The target is Sfum_4080, a bacterial protein of the UPF0235 family. Its site consists of two helical stretches and neighbouring loops, offering a nanobody hydrophobic side chains, exposed backbone and an acidic residue. All structures and outcomes described here are computed, and none has been tested in the laboratory.

Target sequence: MGLMKSGSFLRAGEGGTLLDVYLQPRASKNEWAGMHQGCLKIRLTAPPVEGEANKECVKFLAGAFGVSRSDVEIIRGHKSRRKTILIRNSTPEILRAVLLETGVL

Starting nanobody: QVQLVESGGGLVRTGGSLRLSCAASGSNSIILLTKWYRQAPGLQREWIATINYFGHTNYASSVEGRFTGSRENEETVYLYLNNLEPEDTAVYYCEVLILGRRRTYWGQGTQVTVSS

Predicted structure:
């Protein structure tokens, strides 16, 4: 079967790891919320104002993976609930391990 | 089978420093992620720092610039507390994610008391 897998939300990128997420703003707390159409779903308390949700997303991911906010970059989907995030100086294998061990996956 | 031991707390004067340690016991314990929290009497537990497998760190604004986390090795993480103030008085806890265990582990807590 093909080397390309649908739902490959976590993969190597230049300088780190690419992660596909789906944001749900105006939630009661910040939390992982399973999968949504091949993306990792994140609930955020931020209002559905683009800049606010993006800032909270970066903060949440930085905290979840223990990186600085400057190591988390939205590379696609700035105006969309679906985003591709680069997490610098990381590998997909370790980030996947973190997600598995916390029960997200 | 895995025990998580926190240490390094104590009594210090304002402006003093401490080094907290979070160590996993048990063969082949590889810490993927460490989160540090603190809880003062009557208050909610507060996240303060995260240290990851790669040695990256992230801090709460209340401690940024004063506290530094580091990964000593696969089984041990340190949190250096510098320029301590009475408001830093709390029980400090580490929560660790260990490879292959599918759960987190918490330490027993270590008391930090900062006197004027």
């Amino acid at each position: 079967m093909g080397l390309m897998k649908s739902g490959s939300f976590l993969r190597a990128g230049e300088g780190g790891t690419l992660l596909d997420v789906y944001l749900q703003p105006r939630a009661s707390k910040n939390e992982w919320a399973g999968m949504h159409q091949g993306c990792l779903k994140i609930r955020l308390t931020a209002p559905p104002v683009e800049g606010e949700a993006n800032k909270e997303c970066v903060k949440f991911l930085a905290g979840a993976f223990g990186v600085s906010r400057s190591d988390v970059e939205i590379i696609r989907g700035h105006k969309s609930r679906r985003k591709t995030i680069l997490i610098r100086n990381s590998t997909p294998e370790i980030l996947r391990a973190v997600l598995l061990e916390t029960g997200v996956l | 089978q895995v025990q998580l031991v926190e240490s390094g707390g104590g009594l210090v004067r304002t402006g003093g420093s401490l080094r907290l340690s979070c160590a996993a016991s048990g063969s082949n314990s590889i810490i993927l992620l460490t989160k540090w929290y603190r809880q003062a009497p009557g208050l909610q537990r507060e996240w303060i720092a995260t240290i990851n497998y790669f040695g990256h760190t992230n801090y709460a604004s209340s401690v940024e610039g004063r506290f530094t986390g580091s990964r000593e090795n696969e089984e041990t993480v340190y949190l250096y507390l510098n320029n301590l103030e009475p408001e830093d008085t709390a029980v400090y806890y580490c929560e660790v994610l260990i490879l292959g265990r599918r759960r987190t582990y918490w330490g027993q807590g270590t008391q930090v008391t900062v006197s004027s």

Numbering runs sequentially along each chain rather than following an antibody scheme. In the starting model, the binder's CDR2 lies against the target around Gly66, Val67 and Ile94, Leu32 of CDR1 rests on target Ala97 and Val98, and CDR3 hydrogen-bonds through its backbone to target Glu101. Replacements are always in the binder, and each variant is compared with the baseline, the best design so far.

The variant with L32P and L33R ranks far worse. In the baseline, Leu32 covers target Ala97 and Val98, while Leu33 grazes Phe65 and Val98. The variant has no reliable pose, but proline may distort CDR1, and arginine brings a charge to a largely nonpolar surface.

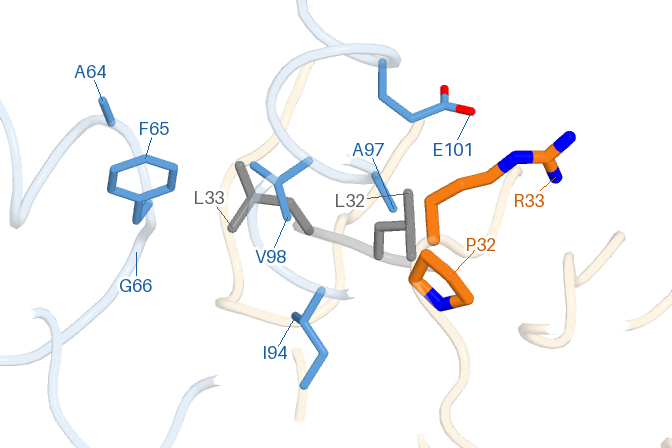
L32P and L33R near target Phe65, Ala97 and Val98, with old side chains in gray, new ones in orange and target residues in blue. Only one of the repeated predictions is pictured each time, with dashes for its possible hydrogen bonds; the text follows the consensus of the predictions, so the two can differ.

Combining Y53F, H56Y, G100R and R102K gives a poorer predicted binder. Tyr53 originally lies against target Ile94 and His56 against Val67 and Asn89, while Gly100 and Arg102 offer backbone hydrogen bonds to Glu101. The variant cannot be placed with confidence, so the responsible replacement is unclear.

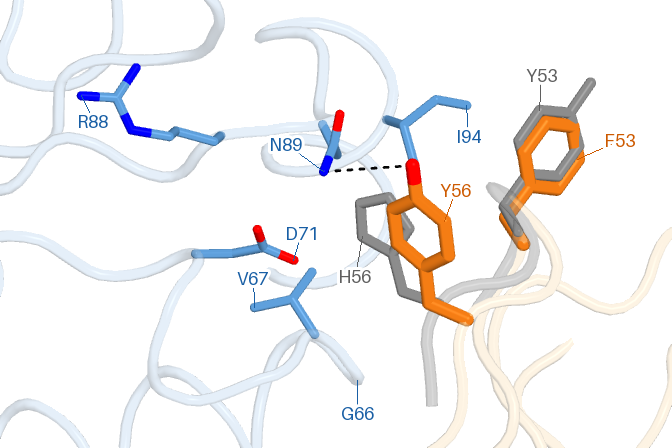
H56Y and Y53F beside target Val67, Asn89 and Ile94.

With S29L and I31M, predicted binding is improved. Neither CDR1 position touches the target consistently before or after, so contacts do not explain the gain, though an effect on loop shape is possible. Both replacements enter the baseline.

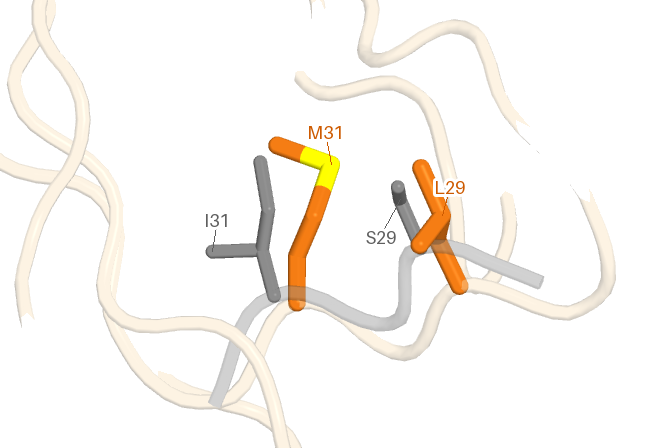
S29L and I31M, with no target residue near enough to be drawn.

The set F54W, L99F, G100Y and R103K is predicted to be strongly deleterious. Baseline Phe54 sits against target Ser90, Thr91 and Ile94, Gly100 bonds to Glu101, and Leu99 and Arg103 are peripheral. No dependable pose emerges. Tryptophan may be too large for the niche, or the new CDR3 rings may crowd their loop.

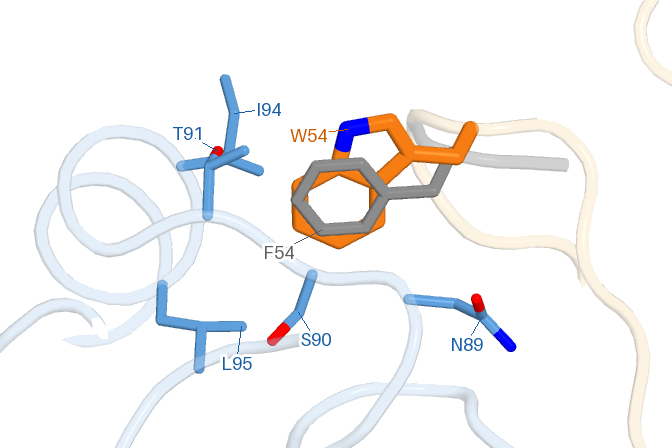
F54W among target Ser90, Thr91 and Ile94.

N58I outperforms the baseline in silico. Asn58 rests on target Val67 and hydrogen-bonds to its backbone, whereas Ile58 packs against both Gly66 and Val67. Binder Thr50 also loses its contact with Gly66, and His56 its bond to the Asn89 backbone. A snug nonpolar fit on this loop appears to be worth more than those interactions, and Ile58 is carried forward.

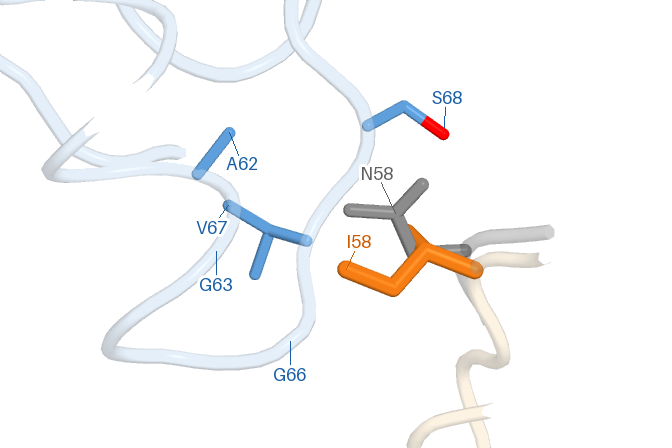
N58I against target Gly66 and Val67.

Predicted binding is greatly reduced by F54H, I58T, G100R and R101L, and the pose becomes uncertain. Histidine and threonine put polar groups where Phe54 meets target Ile94 and Ile58 meets Val67, which plausibly weakens both patches. The CDR3 replacements may also disturb the backbone that bonds to Glu101.

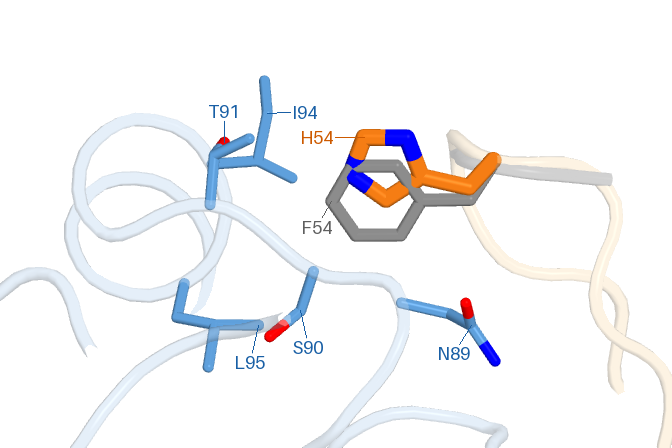
F54H near target Ser90, Thr91 and Ile94, with the variant laid onto the earlier design's pose.

A variant carrying Y53H, I58H, I98L and R103H is a much poorer predicted binder. Ile98 and Arg103 only brush target Glu101 in the baseline, while Tyr53 covers Ile94 and Ile58 covers Gly66 and Val67. Polar imidazoles at those CDR2 positions are the likelier cause, although no trustworthy pose is available to confirm it.

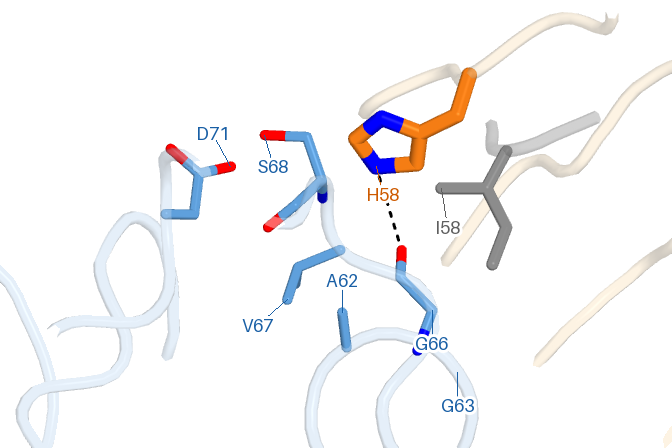
I58H beside target Gly66, Val67 and Ser68.

The pair F54I and I58Q ranks far worse. Where Phe54 packs on target Ser90, Thr91 and Ile94, isoleucine merely skims Asn89 and Ile94. Gln58 leaves Gly66 and Val67 to lie on Ala62 and bond to the Gly63 backbone, and binder Leu32 loses Val98. The new hydrogen bond seems a poor exchange for so much packing.

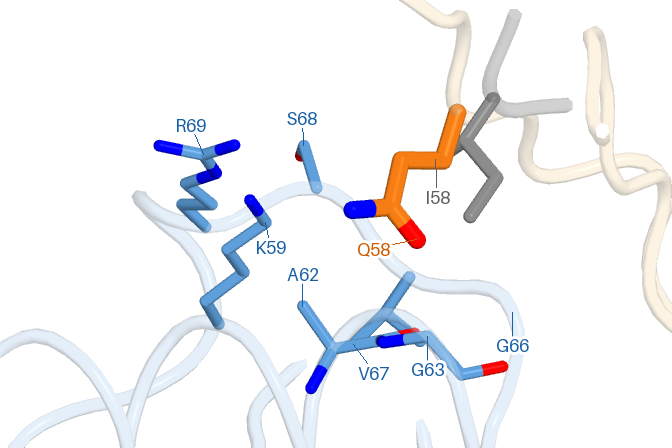
I58Q near target Ala62, Gly63, Gly66 and Val67.

Together, N52V, F54H, L97G and R102L underperform in silico, and the nanobody docks differently. Asn52 hydrogen-bonds to the backbone of target Phe65 and Gly66, which a valine side chain cannot do, and Val52 lands on Ala97 and Val98 instead. His54 moves to Glu101, and Leu102 to Lys59 and Arg69. Gly97 has no side chain to replace the leucine's packing on Val98, Glu101 and Thr102. Losing several anchors at once probably releases the original pose.

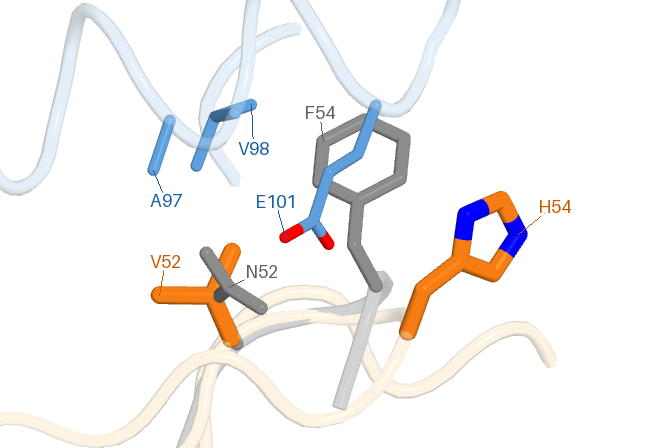
N52V and F54H near target Ala97, Val98 and Glu101, with the old binder laid onto the new pose.

R101K is predicted to be neutral. Lysine keeps both the positive charge and the backbone hydrogen bond to target Glu101, and neighbouring Arg102 gains packing on that glutamate. A main-chain contact would be expected to tolerate such an exchange. The baseline retains arginine.

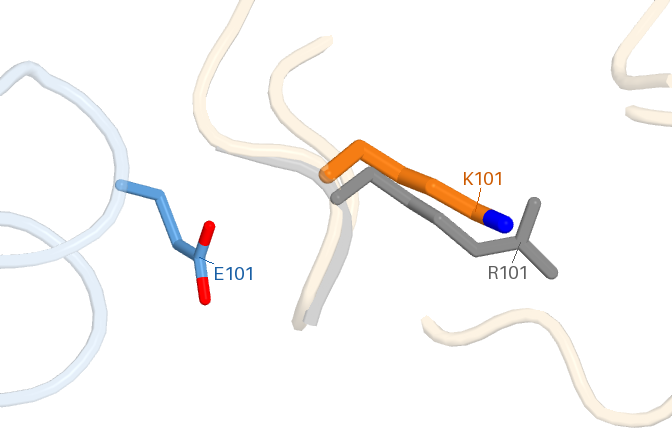
R101K next to target Glu101.

With R103Y, the design ranks worse. Both side chains make only glancing contact with target Glu101, so the contacts offer little explanation. Losing a positive charge near the glutamate, or changing the preferred shape of CDR3, could account for it.

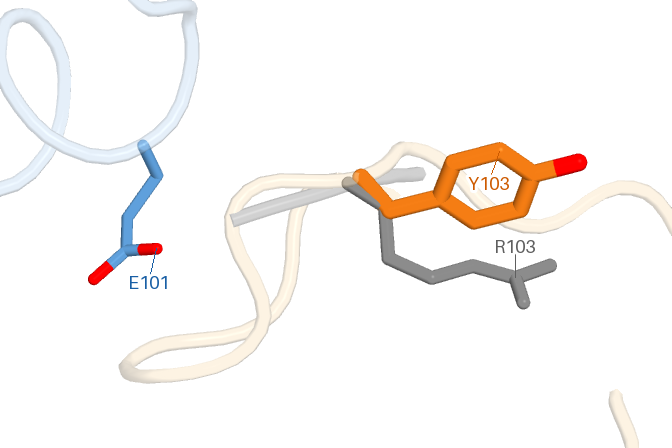
R103Y next to target Glu101.

The combination of L32M, N52F, R101K and R103L underperforms badly in silico and yields no credible pose. Phenylalanine cannot supply the hydrogen bonds of Asn52 to target Phe65 and Gly66, and its bulk may obstruct that close approach. Exchanging Leu32, which lies on Ala97, Val98 and Glu101, or uncharging position 103 could also contribute. R101K is a weaker suspect, being neutral alone.

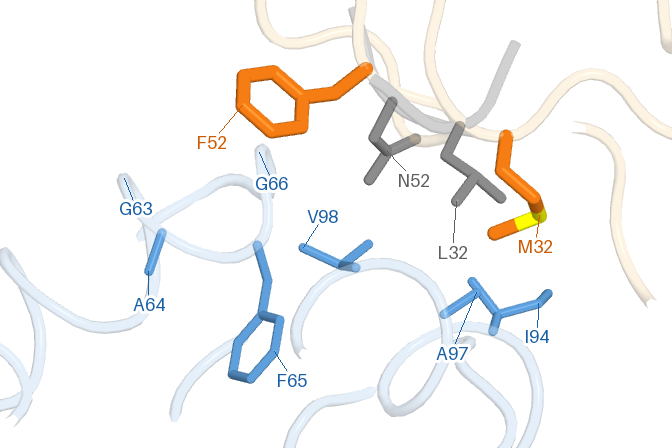
N52F and L32M near target Phe65, Gly66, Ala97 and Val98.

For I30T, T57V, I58N and R101L, predicted binding is reduced. Asn58 keeps the isoleucine's contact with target Gly66 and bonds to the Ala62 backbone, but gives up Val67. Thr30 stays clear of the target, Val57 newly grazes the Gly66 loop, and Leu101 preserves the backbone bond to Glu101. Binder Leu33 and Thr50 gain packing on Val98 and Gly66, respectively. Undoing the beneficial N58I is the simplest explanation, though it is not isolated here.

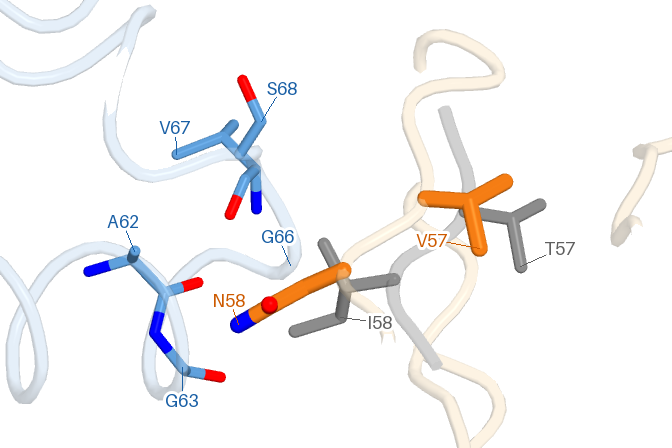
I58N and T57V beside target Ala62, Gly66 and Val67.

The replacements I58L, I98L, L99R and G100N produce a poorer predicted binder. Arg99 forms a new salt bridge with target Glu93, and His56 regains its bond to the Asn89 backbone. Leu98 still grazes Glu101, and Asn100 keeps the backbone bond to it. Leu58, however, only skims Ala62, Gly63 and Val67, where isoleucine packs on Gly66 and Val67. This suggests that side-chain shape matters at position 58 as well as hydrophobicity.

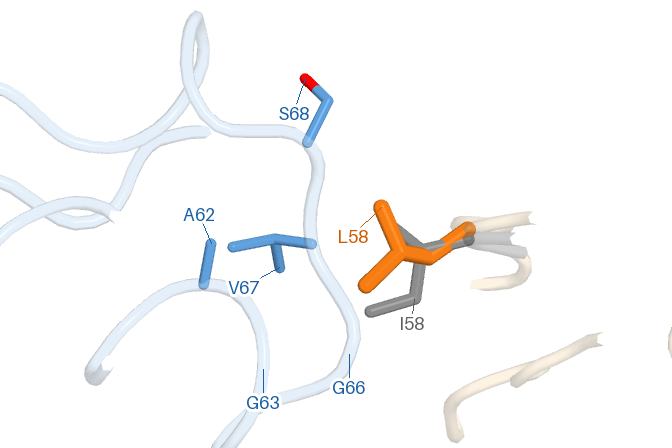
I58L near target Ala62, Gly63, Gly66 and Val67.

Introducing N28G, T57V, L97P and R101K is predicted to be beneficial. Positions 28 and 57 have no stable target contact before or after, and Lys101 keeps the backbone bond to target Glu101. Pro97 retains the leucine's packing on Glu101 and Thr102 but loses Val98, while binder Arg103 now hydrogen-bonds to Glu101, backbone to backbone. Proline may hold CDR3 in a shape suited to that pairing, although the gain belongs to the set as a whole. All four join the baseline.

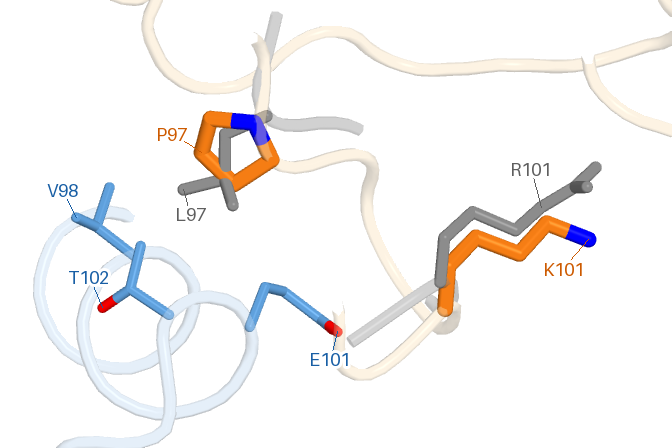
L97P and R101K near target Val98, Glu101 and Thr102.

F54M ranks far worse. Methionine rests on target Asn89 and abandons the phenylalanine's contacts with Ser90, Thr91 and Ile94, a loss not offset by new packing of binder Leu33 on Val98. Because this replacement stands alone, it is the clearest evidence that hydrophobicity is insufficient here. The flat, rigid ring appears to fill the niche as a flexible chain cannot.

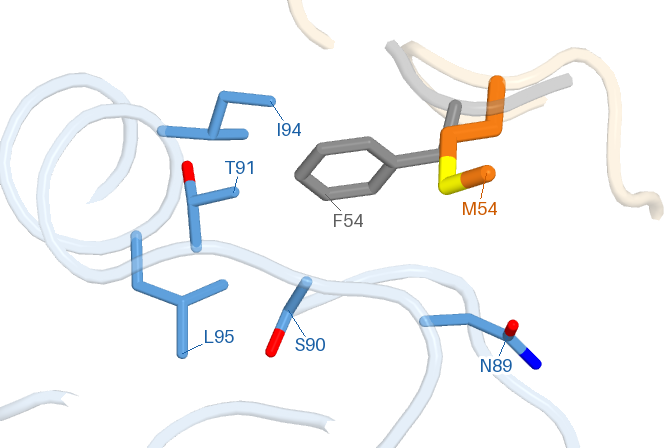
F54M among target Asn89, Ser90, Thr91 and Ile94.

The best design overall carries N28G, S29L, I31M, T57V, N58I, L97P and R101K. It is a far better predicted binder than the starting nanobody, and its interface is modelled with confidence.

Final nanobody: QVQLVESGGGLVRTGGSLRLSCAASGSGLIMLLTKWYRQAPGLQREWIATINYFGHVIYASSVEGRFTGSRENEETVYLYLNNLEPEDTAVYYCEVPILGKRRTYWGQGTQVTVSS

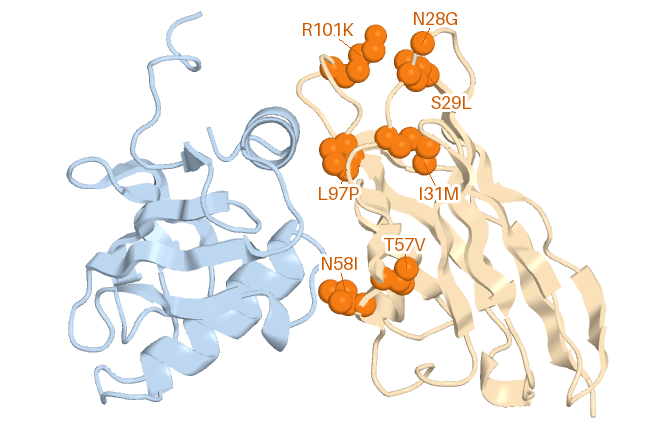
The whole final complex, with the target in pale blue, the binder in pale orange and side chains that differ from the start as orange spheres.

The predictions favor a binder with closely fitted CDR2 side chains. Phenylalanine at position 54 covers target Ser90, Thr91 and Ile94, and isoleucine at 58 covers Gly66 and Val67. Asn52 supplies a small polar group for the backbone of Phe65 and Gly66, supported by Tyr53 on Ile94 and His56 on Val67. On the neighbouring helix, the favored design sets nonpolar Leu32 against target Ala97 and Val98, and Pro97 against Glu101 and Thr102. Binder residues 100 to 103 present their backbone to Glu101, with either lysine or arginine acceptable at 101 and arginine preferred to tyrosine at 103.

The predictions argue most directly against methionine at 54 and a return to asparagine at 58. Other replacements at those positions, and any at Leu32, Asn52 or Gly100, appear only in combinations that rank worse, so they call for caution without being individually ruled out. At this site, an added hydrogen bond or salt bridge is not expected to make up for lost packing.